The binder covers a helical face of a type II toxin-antitoxin system RelE/ParE family toxin from an unclassified Caulobacter. This surface mixes small and hydrophobic side chains with charged ones, and the binder is an 87-residue miniprotein.

Target: MRTIWSSAARRDVLKIGDYLADRNLGAAAKMVRAIYARADRLSDESLMGRVGRVEGTRERVIPGTPYLIVYRLHAGDLNILRVLYGAQQWPPEPEV

Starting binder: MSSEDSIADIIEFYKRLLLRALSSAKPDPGAREIVEELRALLKDSETNDPEELREALERLESGKMSKEMKEVADVIKELIEAIEEMS

Predicted structure:
């Protein structure tokens, strides 16, 4: 099972890293690596996340952090859709 | 492979983070030269040579380091590890 990152999820991680870098450079580096490490483990632990707010998705809180990973199993691969601050709005409002 | 994509993303993030920190740094006069060399190494998109980074790190650590430069050194260590994992 492969882990595939969406562009949106990669942008989410960059924003988290930038936010933390303004406070502590080392903390930013360690957090970004921890997020990627947890996401890579989801291929072995995909059912550990709760059923997500969007149909067909699951959500996994990253232990010890306020962040969660939104993911989906698709075609035998694990797809990382977003990395959100826990109370952050998801999904976005639909467009007409 | 998914882990290879993750490592590549981490490397790019670490380079971005380091360049940001080095651009705002005000190093002691003894560290100005190594800071400029680090900036040049990190800006070169073809530079993923952990030995060049390790040599620069040793030079940075051989002198006095501010708290900011100690944080930079720690992230360079993380960058070297990430590059070696990708290889």
């Amino acid at each position: 099972m492969r882990t595939i990152w969406s562009s949106a999820a990669r942008r989410d991680v960059l924003k988290i890293g930038d936010y933390l870098a303004d406070r502590n450079l080392g903390a930013a580096a360690k957090m970004v690596r921890a997020i990627y490490a947890r996401a890579d483990r989801l291929s072995d632990e995909s059912l550990m996340g709760r059923v997500g707010r969007v149909e067909g998705t699951r959500e996994r809180v990253i232990p010890g952090t306020p962040y969660l990973i939104v993911y989906r199993l698709h075609a035998g691969d694990l797809n990382i859709l977003r990395v959100l601050y826990g109370a952050q709005q998801w999904p976005p409002e639909p467009e007409v | 492979m998914s882990s290879e994509d993750s490592i590549a993303d981490i490397i790019e993030f670490y380079k971005r983070l380091l360049l940001r920190a080095l651009s705002s740094a005000k190093p002691d006069p003894g560290a100005r030269e190594i800071v400029e060399e680090l900036r040049a190494l990190l800006k070169d998109s073809e530079t993923n040579d952990p030995e060049e980074l390790r040599e620069a790190l040793e030079r940075l650590e051989s002198g006095k380091m501010s708290k900011e430069m100690k944080e930079v050194a720690d992230v360079i260590k993380e960058l070297i590890e990430a590059i070696e994992e990708m290889s």

All structures here are models, and computation rather than experiment decides whether a mutant gains, loses or keeps binding. Each mutant is built on and compared with the baseline, the best design so far. Substituted residues belong to the binder, and the residues they contact belong to the target.

What does I7E+E71L+V72M+V75T do? Binder V75, in helix 4, rests on target L25 and A29, while I7 grazes target R33, and E71 and V72 graze L25.

Result: The mutant ranks far lower. T75 only brushes A29, the other new residues make no lasting contact, and binder S6 loses its hydrogen bond to target D40. Polar threonine may suit this hydrophobic patch poorly.

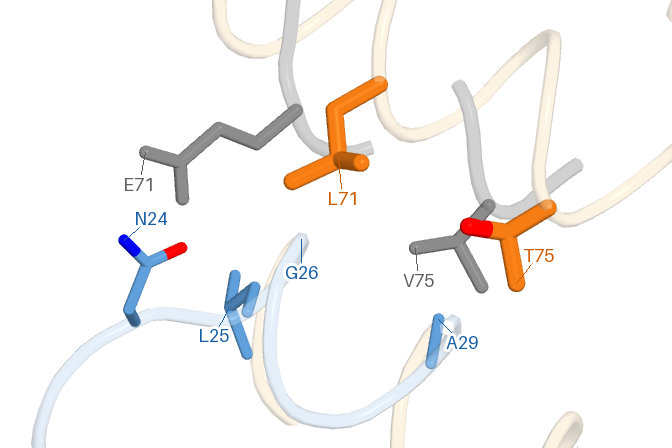
V75T and E71L near target N24, L25 and A29, with old side chains gray, new ones orange and target residues blue. The close-ups each come from a single predicted structure, whose polar contacts are dashed; the text follows the consensus of the predictions, so the two can differ.

How does I10V+L53V+A82L fare? Binder I10, in helix 1, lies against target R33 and Y36, A82 skims R33, and L53 has no steady partner.

Result: The ranking is about the same, and the baseline stays. V10 keeps both partners and L82 packs against R33, suggesting some latitude in hydrophobic size here.

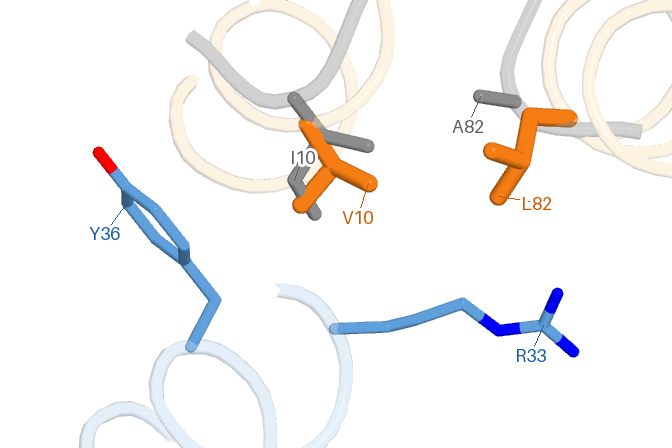
I10V and A82L beside target R33 and Y36.

What follows from D9E+F13V+A21G+E78V? Binder D9 hydrogen-bonds to target Y36, F13 covers L14, G17 and V32, A21 meets L25, and E78 grazes K30 and R33.

Result: Predicted binding is essentially unchanged, so nothing is kept. E9 trades the hydrogen bond for packing on target R10 and Y36, G21 barely reaches L25, and V13 still holds L14 and V32. Position 13 apparently needs no aromatic ring.

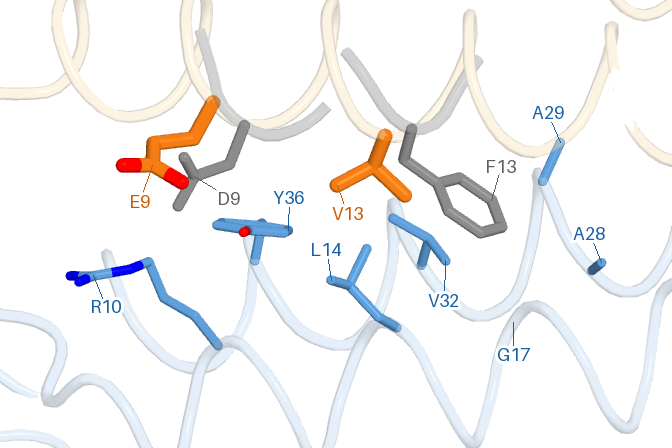
F13V and D9E with target R10, L14, V32 and Y36.

Consider F13L+V75L+A82V, which changes the binder residues on target L14, G17 and V32, on L25 and A29, and at the edge of R33, respectively. What happens?

Result: It is predicted to bind much more weakly. V82 packs on target R33, but L13 keeps only V32 and L75 only L25. Leucine may be the wrong shape at either site, despite being hydrophobic.

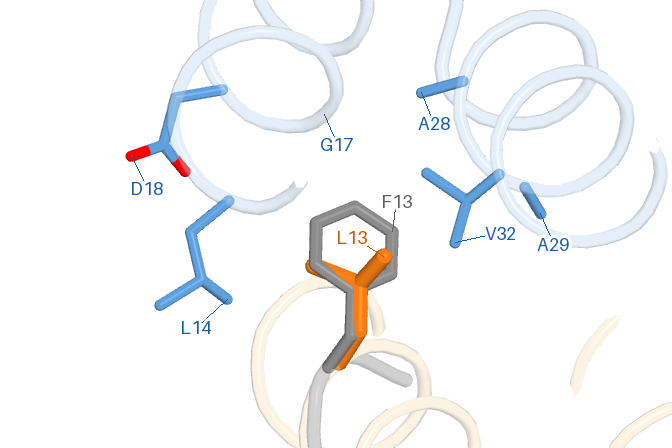
F13L near target L14, G17 and V32.

Does M1Q+I10L+E78G matter? Binder M1 skims target R2, I10 sits on R33 and Y36, and E78 lightly touches K30 and R33.

Result: The predicted effect is neutral, and the baseline stands. Q1 contacts target W5 and hydrogen-bonds to R10, while L10 adds V32 to its partners. Extra contacts evidently need not improve the ranking.

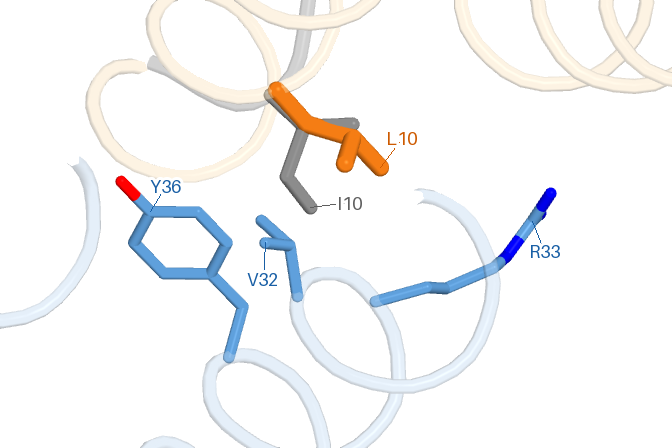
I10L against target V32, R33 and Y36.

What about F13V+A21L+E71V+E85F? Binder F13 lies on target L14, G17 and V32, A21 and E71 are next to L25, and E85 forms a salt bridge with R33.

Result: This mutant ranks far lower, and the model cannot place it reliably, so contacts offer no explanation. F13V appeared earlier in a neutral mutant, which casts suspicion on the other substitutions or the combination.

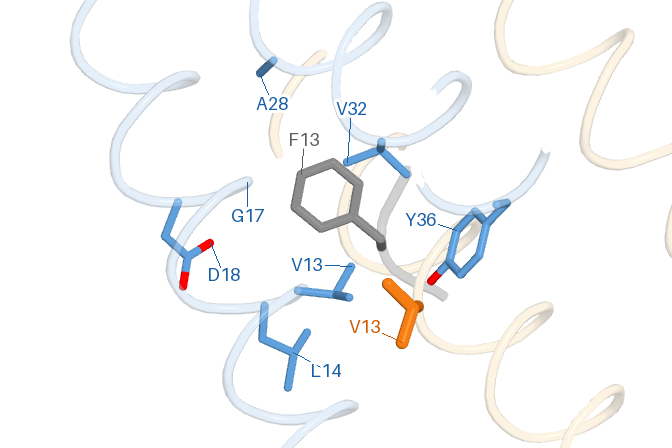
F13V near target L14, G17, V32 and Y36.

How does I10V+L17M+V75K+E85K compare? Binder I10 and E85 engage target R33, I10 also touches Y36, and L17 and V75 share L25 and A29, with L17 reaching A28 too.

Result: It is predicted to diminish binding sharply. V10 keeps only Y36, M17 only L25, and the salt bridge disappears. K75 retains its contacts but brings charge to a hydrophobic patch, which is probably unfavorable.

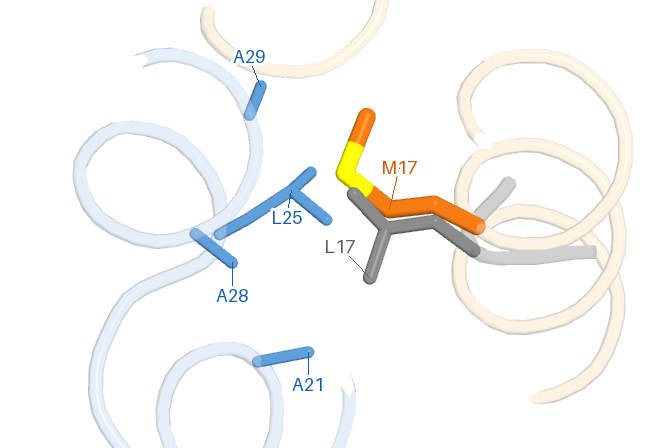
L17M beside target L25, A28 and A29.

What is the effect of I10L+L17R+E71R? Binder I10 packs against target R33 and Y36, L17 against L25, A28 and A29, and E71 skims N24 and L25.

Result: The predicted effect is strongly negative, with no dependable binding pose. I10L was tolerated before, so the arginines are likelier causes, especially at position 17, which faces nonpolar side chains.

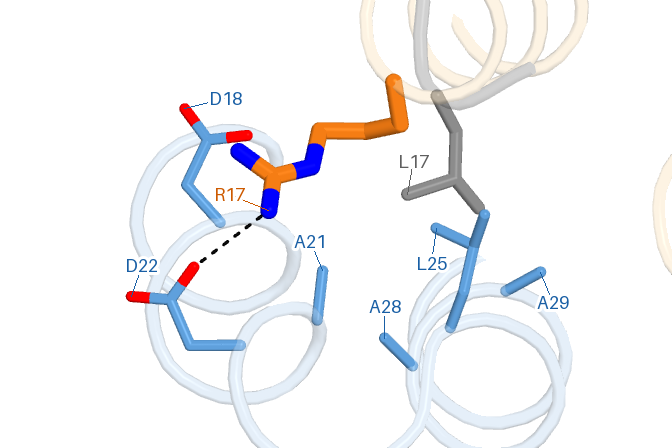
L17R near target D22, L25, A28 and A29.

Where does D9S+A21V+E85D rank? Binder D9 hydrogen-bonds to target Y36, A21 rests on L25, and E85 pairs with R33.

Result: It ranks lower. V21 keeps L25, but S9 loses the hydrogen bond and D85 loses R33, which binder E78 takes up instead. The shorter polar side chains may lack the necessary reach.

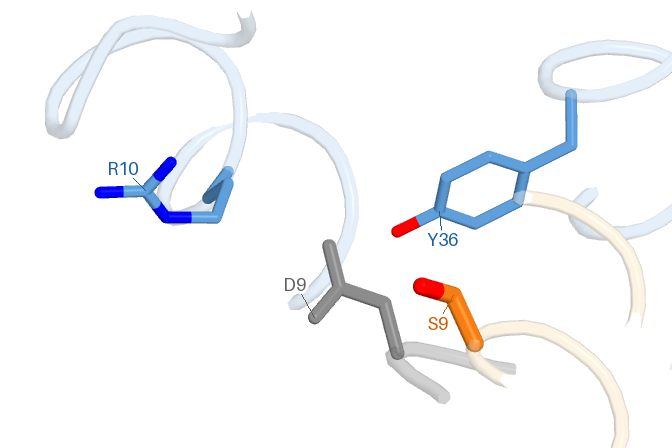
D9S beside target R10 and Y36.

What does S2L+V72I+A82L bring? Binder S2, in the N-terminal loop, hydrogen-bonds to the backbone of target T3, while V72 grazes L25 and A82 grazes R33.

Result: It is predicted to bind much more tightly and becomes the baseline. L2 lies on target Y36 and A37, I72 on L25 and L82 on R33, and the backbone of binder S3 hydrogen-bonds to D40. Added hydrophobic cover at both ends of the site probably helps. A82L was previously in a neutral mutant, which points toward the other two without separating them.

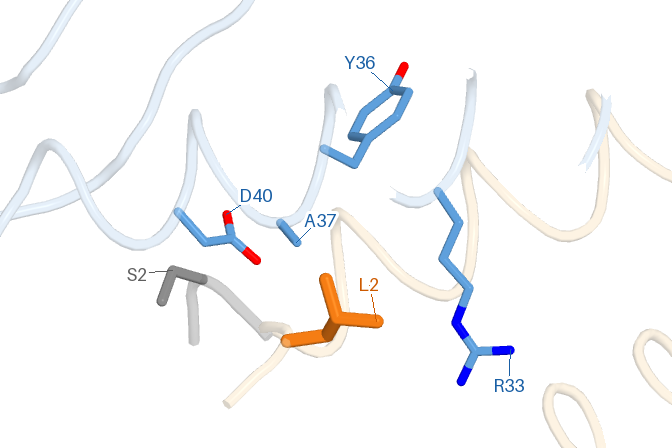
S2L with target Y36, A37 and D40, the old binder laid onto the new pose.

How does S6Y+R16L+E85W perform? In this baseline, binder S6 touches target Y36 and hydrogen-bonds to D40, R16 leans on L14, and E85 skims R33.

Result: It is predicted to destabilize the complex greatly. Y6 spreads over target Y36, A37 and D40 without the hydrogen bond, while binder L2 and S3 lose their hold there. The ring probably crowds out the loop.

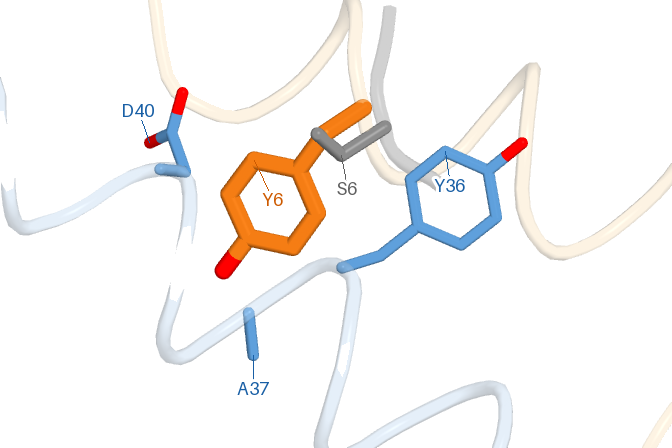
S6Y against target Y36, A37 and D40.

What comes of D9W+I10W+Y14L? Binder D9 bonds with target R10 and Y36, I10 packs on R33 and Y36, and Y14 lies on A29 and hydrogen-bonds to its backbone.

Result: The mutant ranks far lower. The pose shifts, with both tryptophans reaching target V13 and the binder's loop leaving A37 and D40 for T3. The large rings probably do not fit the original arrangement.

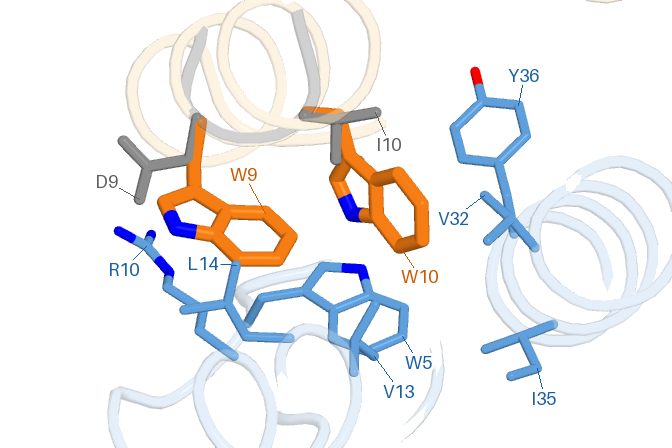
I10W and D9W near target W5, R10, V13 and Y36, the old binder laid onto the new pose.

And S3T+F13I+Y14L+E71A? Binder S3 bonds to target D40 through its backbone, F13 covers V13, L14, V32 and Y36, Y14 holds A29, and E71 grazes L25.

Result: This set is predicted to boost binding and is carried forward as the baseline. T3 adds packing and a side-chain hydrogen bond to target D40, I13 keeps L14, V32 and Y36, and binder L14 stays on A29. Binder I10 now reaches V32. A firmer grip on D40 and a closer fit of helix 1 are plausible shared causes.

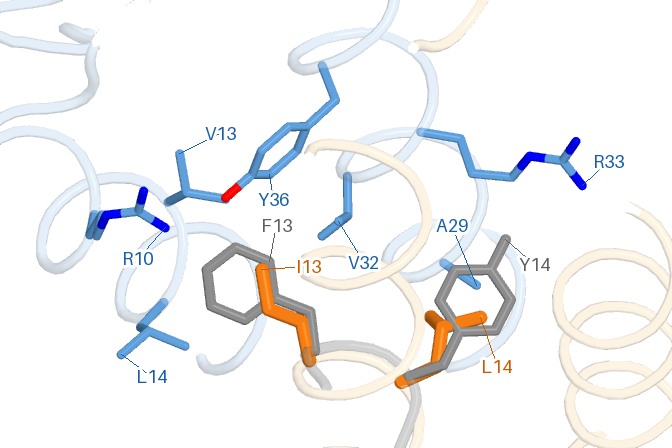
F13I and Y14L with target L14, A29, V32 and Y36.

What happens with L17I+L18Y+A71S+E85R? Binder L17 now sits on target G17 and A28, L18 and A71 brush L25, and E85 brushes R33.

Result: Predicted binding is far weaker. I17 keeps only G17, and the other new residues have no steady partners. Isoleucine's earlier branching may keep it from A28, and R85 may be repelled by target R33.

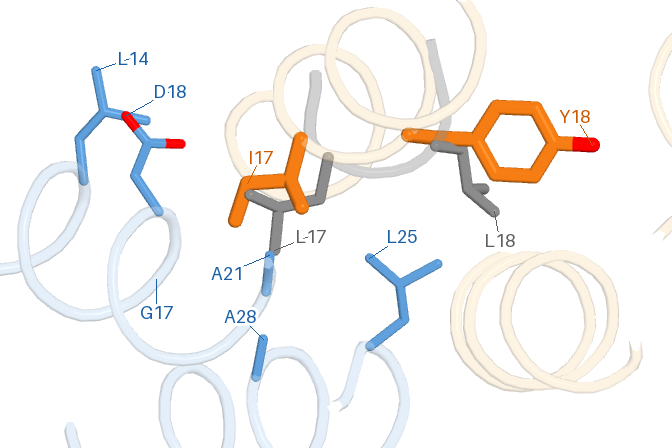
L17I and L18Y near target G17, L25 and A28.

How does I10R+L14A+L17D+L82F turn out? Binder I10 contacts target V32, R33 and Y36, L14 contacts A29, L17 contacts G17 and A28, and L82 skims R33.

Result: It ranks far lower and docks differently. R10 forms salt bridges with target D18 and D22, and F82 moves onto A21, L25 and A28. Charging the hydrophobic face of helix 1 probably undoes the original fit.

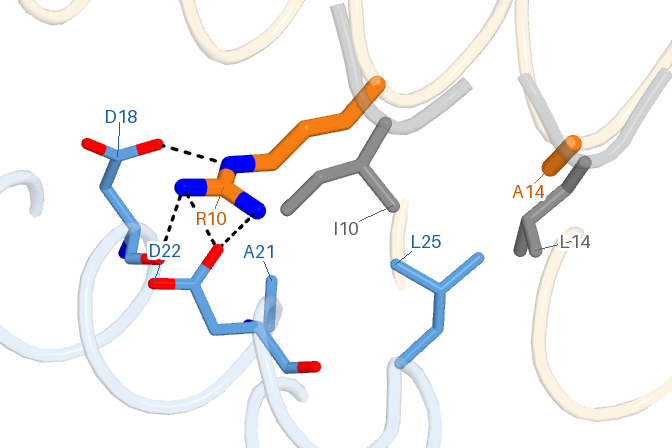
I10R and L14A near target D18, D22 and L25, the old binder laid onto the new pose.

What does T3H+S6N+I13V+I72F change? Binder T3 and S6 hydrogen-bond to target D40, I13 rests on L14, V32 and Y36, and I72 on L25.

Result: The predicted effect is large and negative. F72 keeps L25, but neither H3 nor N6 bonds to D40, and V13 loses Y36. Since valine at 13 was tolerated earlier, the lost bonds to D40 seem the likelier cause.

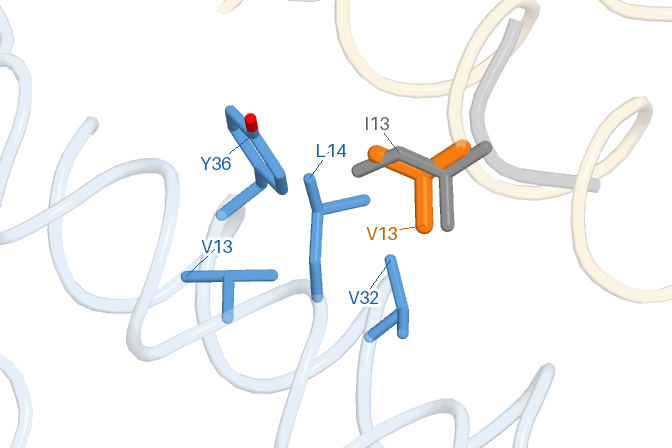
I13V with target L14, V32 and Y36.

What is predicted for S6R+L14A+R16N? Binder S6 touches target Y36 and bonds to D40, L14 rests on A29, and R16 forms a salt bridge with D18.

Result: The complex is predicted to be strongly destabilized. R6 packs on target W5, Y36 and D40 but forms no salt bridge, while A14 and N16 lose contact. Too much bulk at 6 and too little reach at 14 and 16 may all contribute.

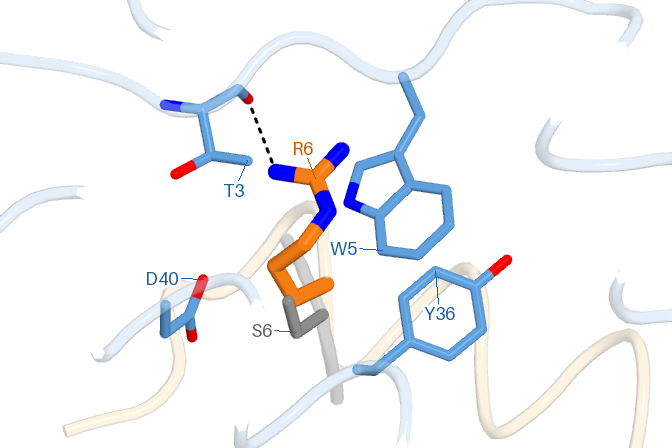
S6R near target T3, W5, Y36 and D40.

The best design overall is the start plus S2L+S3T+F13I+Y14L+E71A+V72I+A82L. It ranks far higher than the start, and its interface is predicted with confidence.

Final binder: MLTEDSIADIIEILKRLLLRALSSAKPDPGAREIVEELRALLKDSETNDPEELREALERLESGKMSKEMKAIADVIKELIELIEEMS

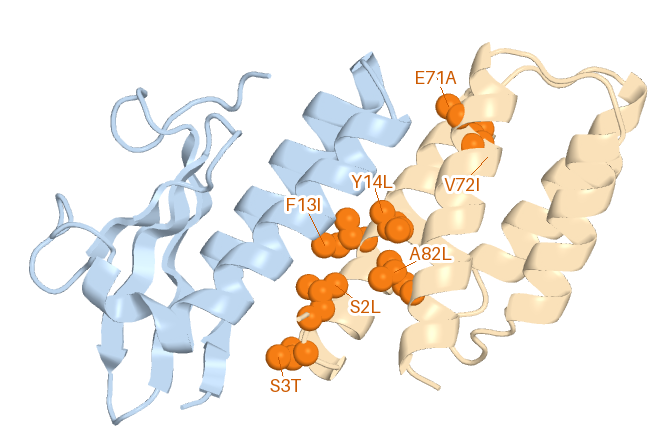
The final complex, target pale blue and binder pale orange, with side chains that differ from the start as orange spheres.

For this target, the predictions favor a hydrophobic stripe of medium-sized side chains. Binder I10, I13, L14 and L17 cover target L14, G17, A28, A29, V32, R33 and Y36. Binder A21, I72 and V75 gather around target L25, and L2 caps Y36 and A37.

At the edges, they favor small hydroxyl side chains at binder positions 3 and 6 for target D40, aspartate at 9 for R10 and Y36, and arginines at 16 and 20 for D18 and D22. Although no substitution was tested alone, the predictions argue against larger residues at 6, tryptophans at 9 and 10, charge at 10, 17 or 75, and alanine at 14. Binder L17 and V75 look best left alone, as every mutant that replaces either ranks far lower.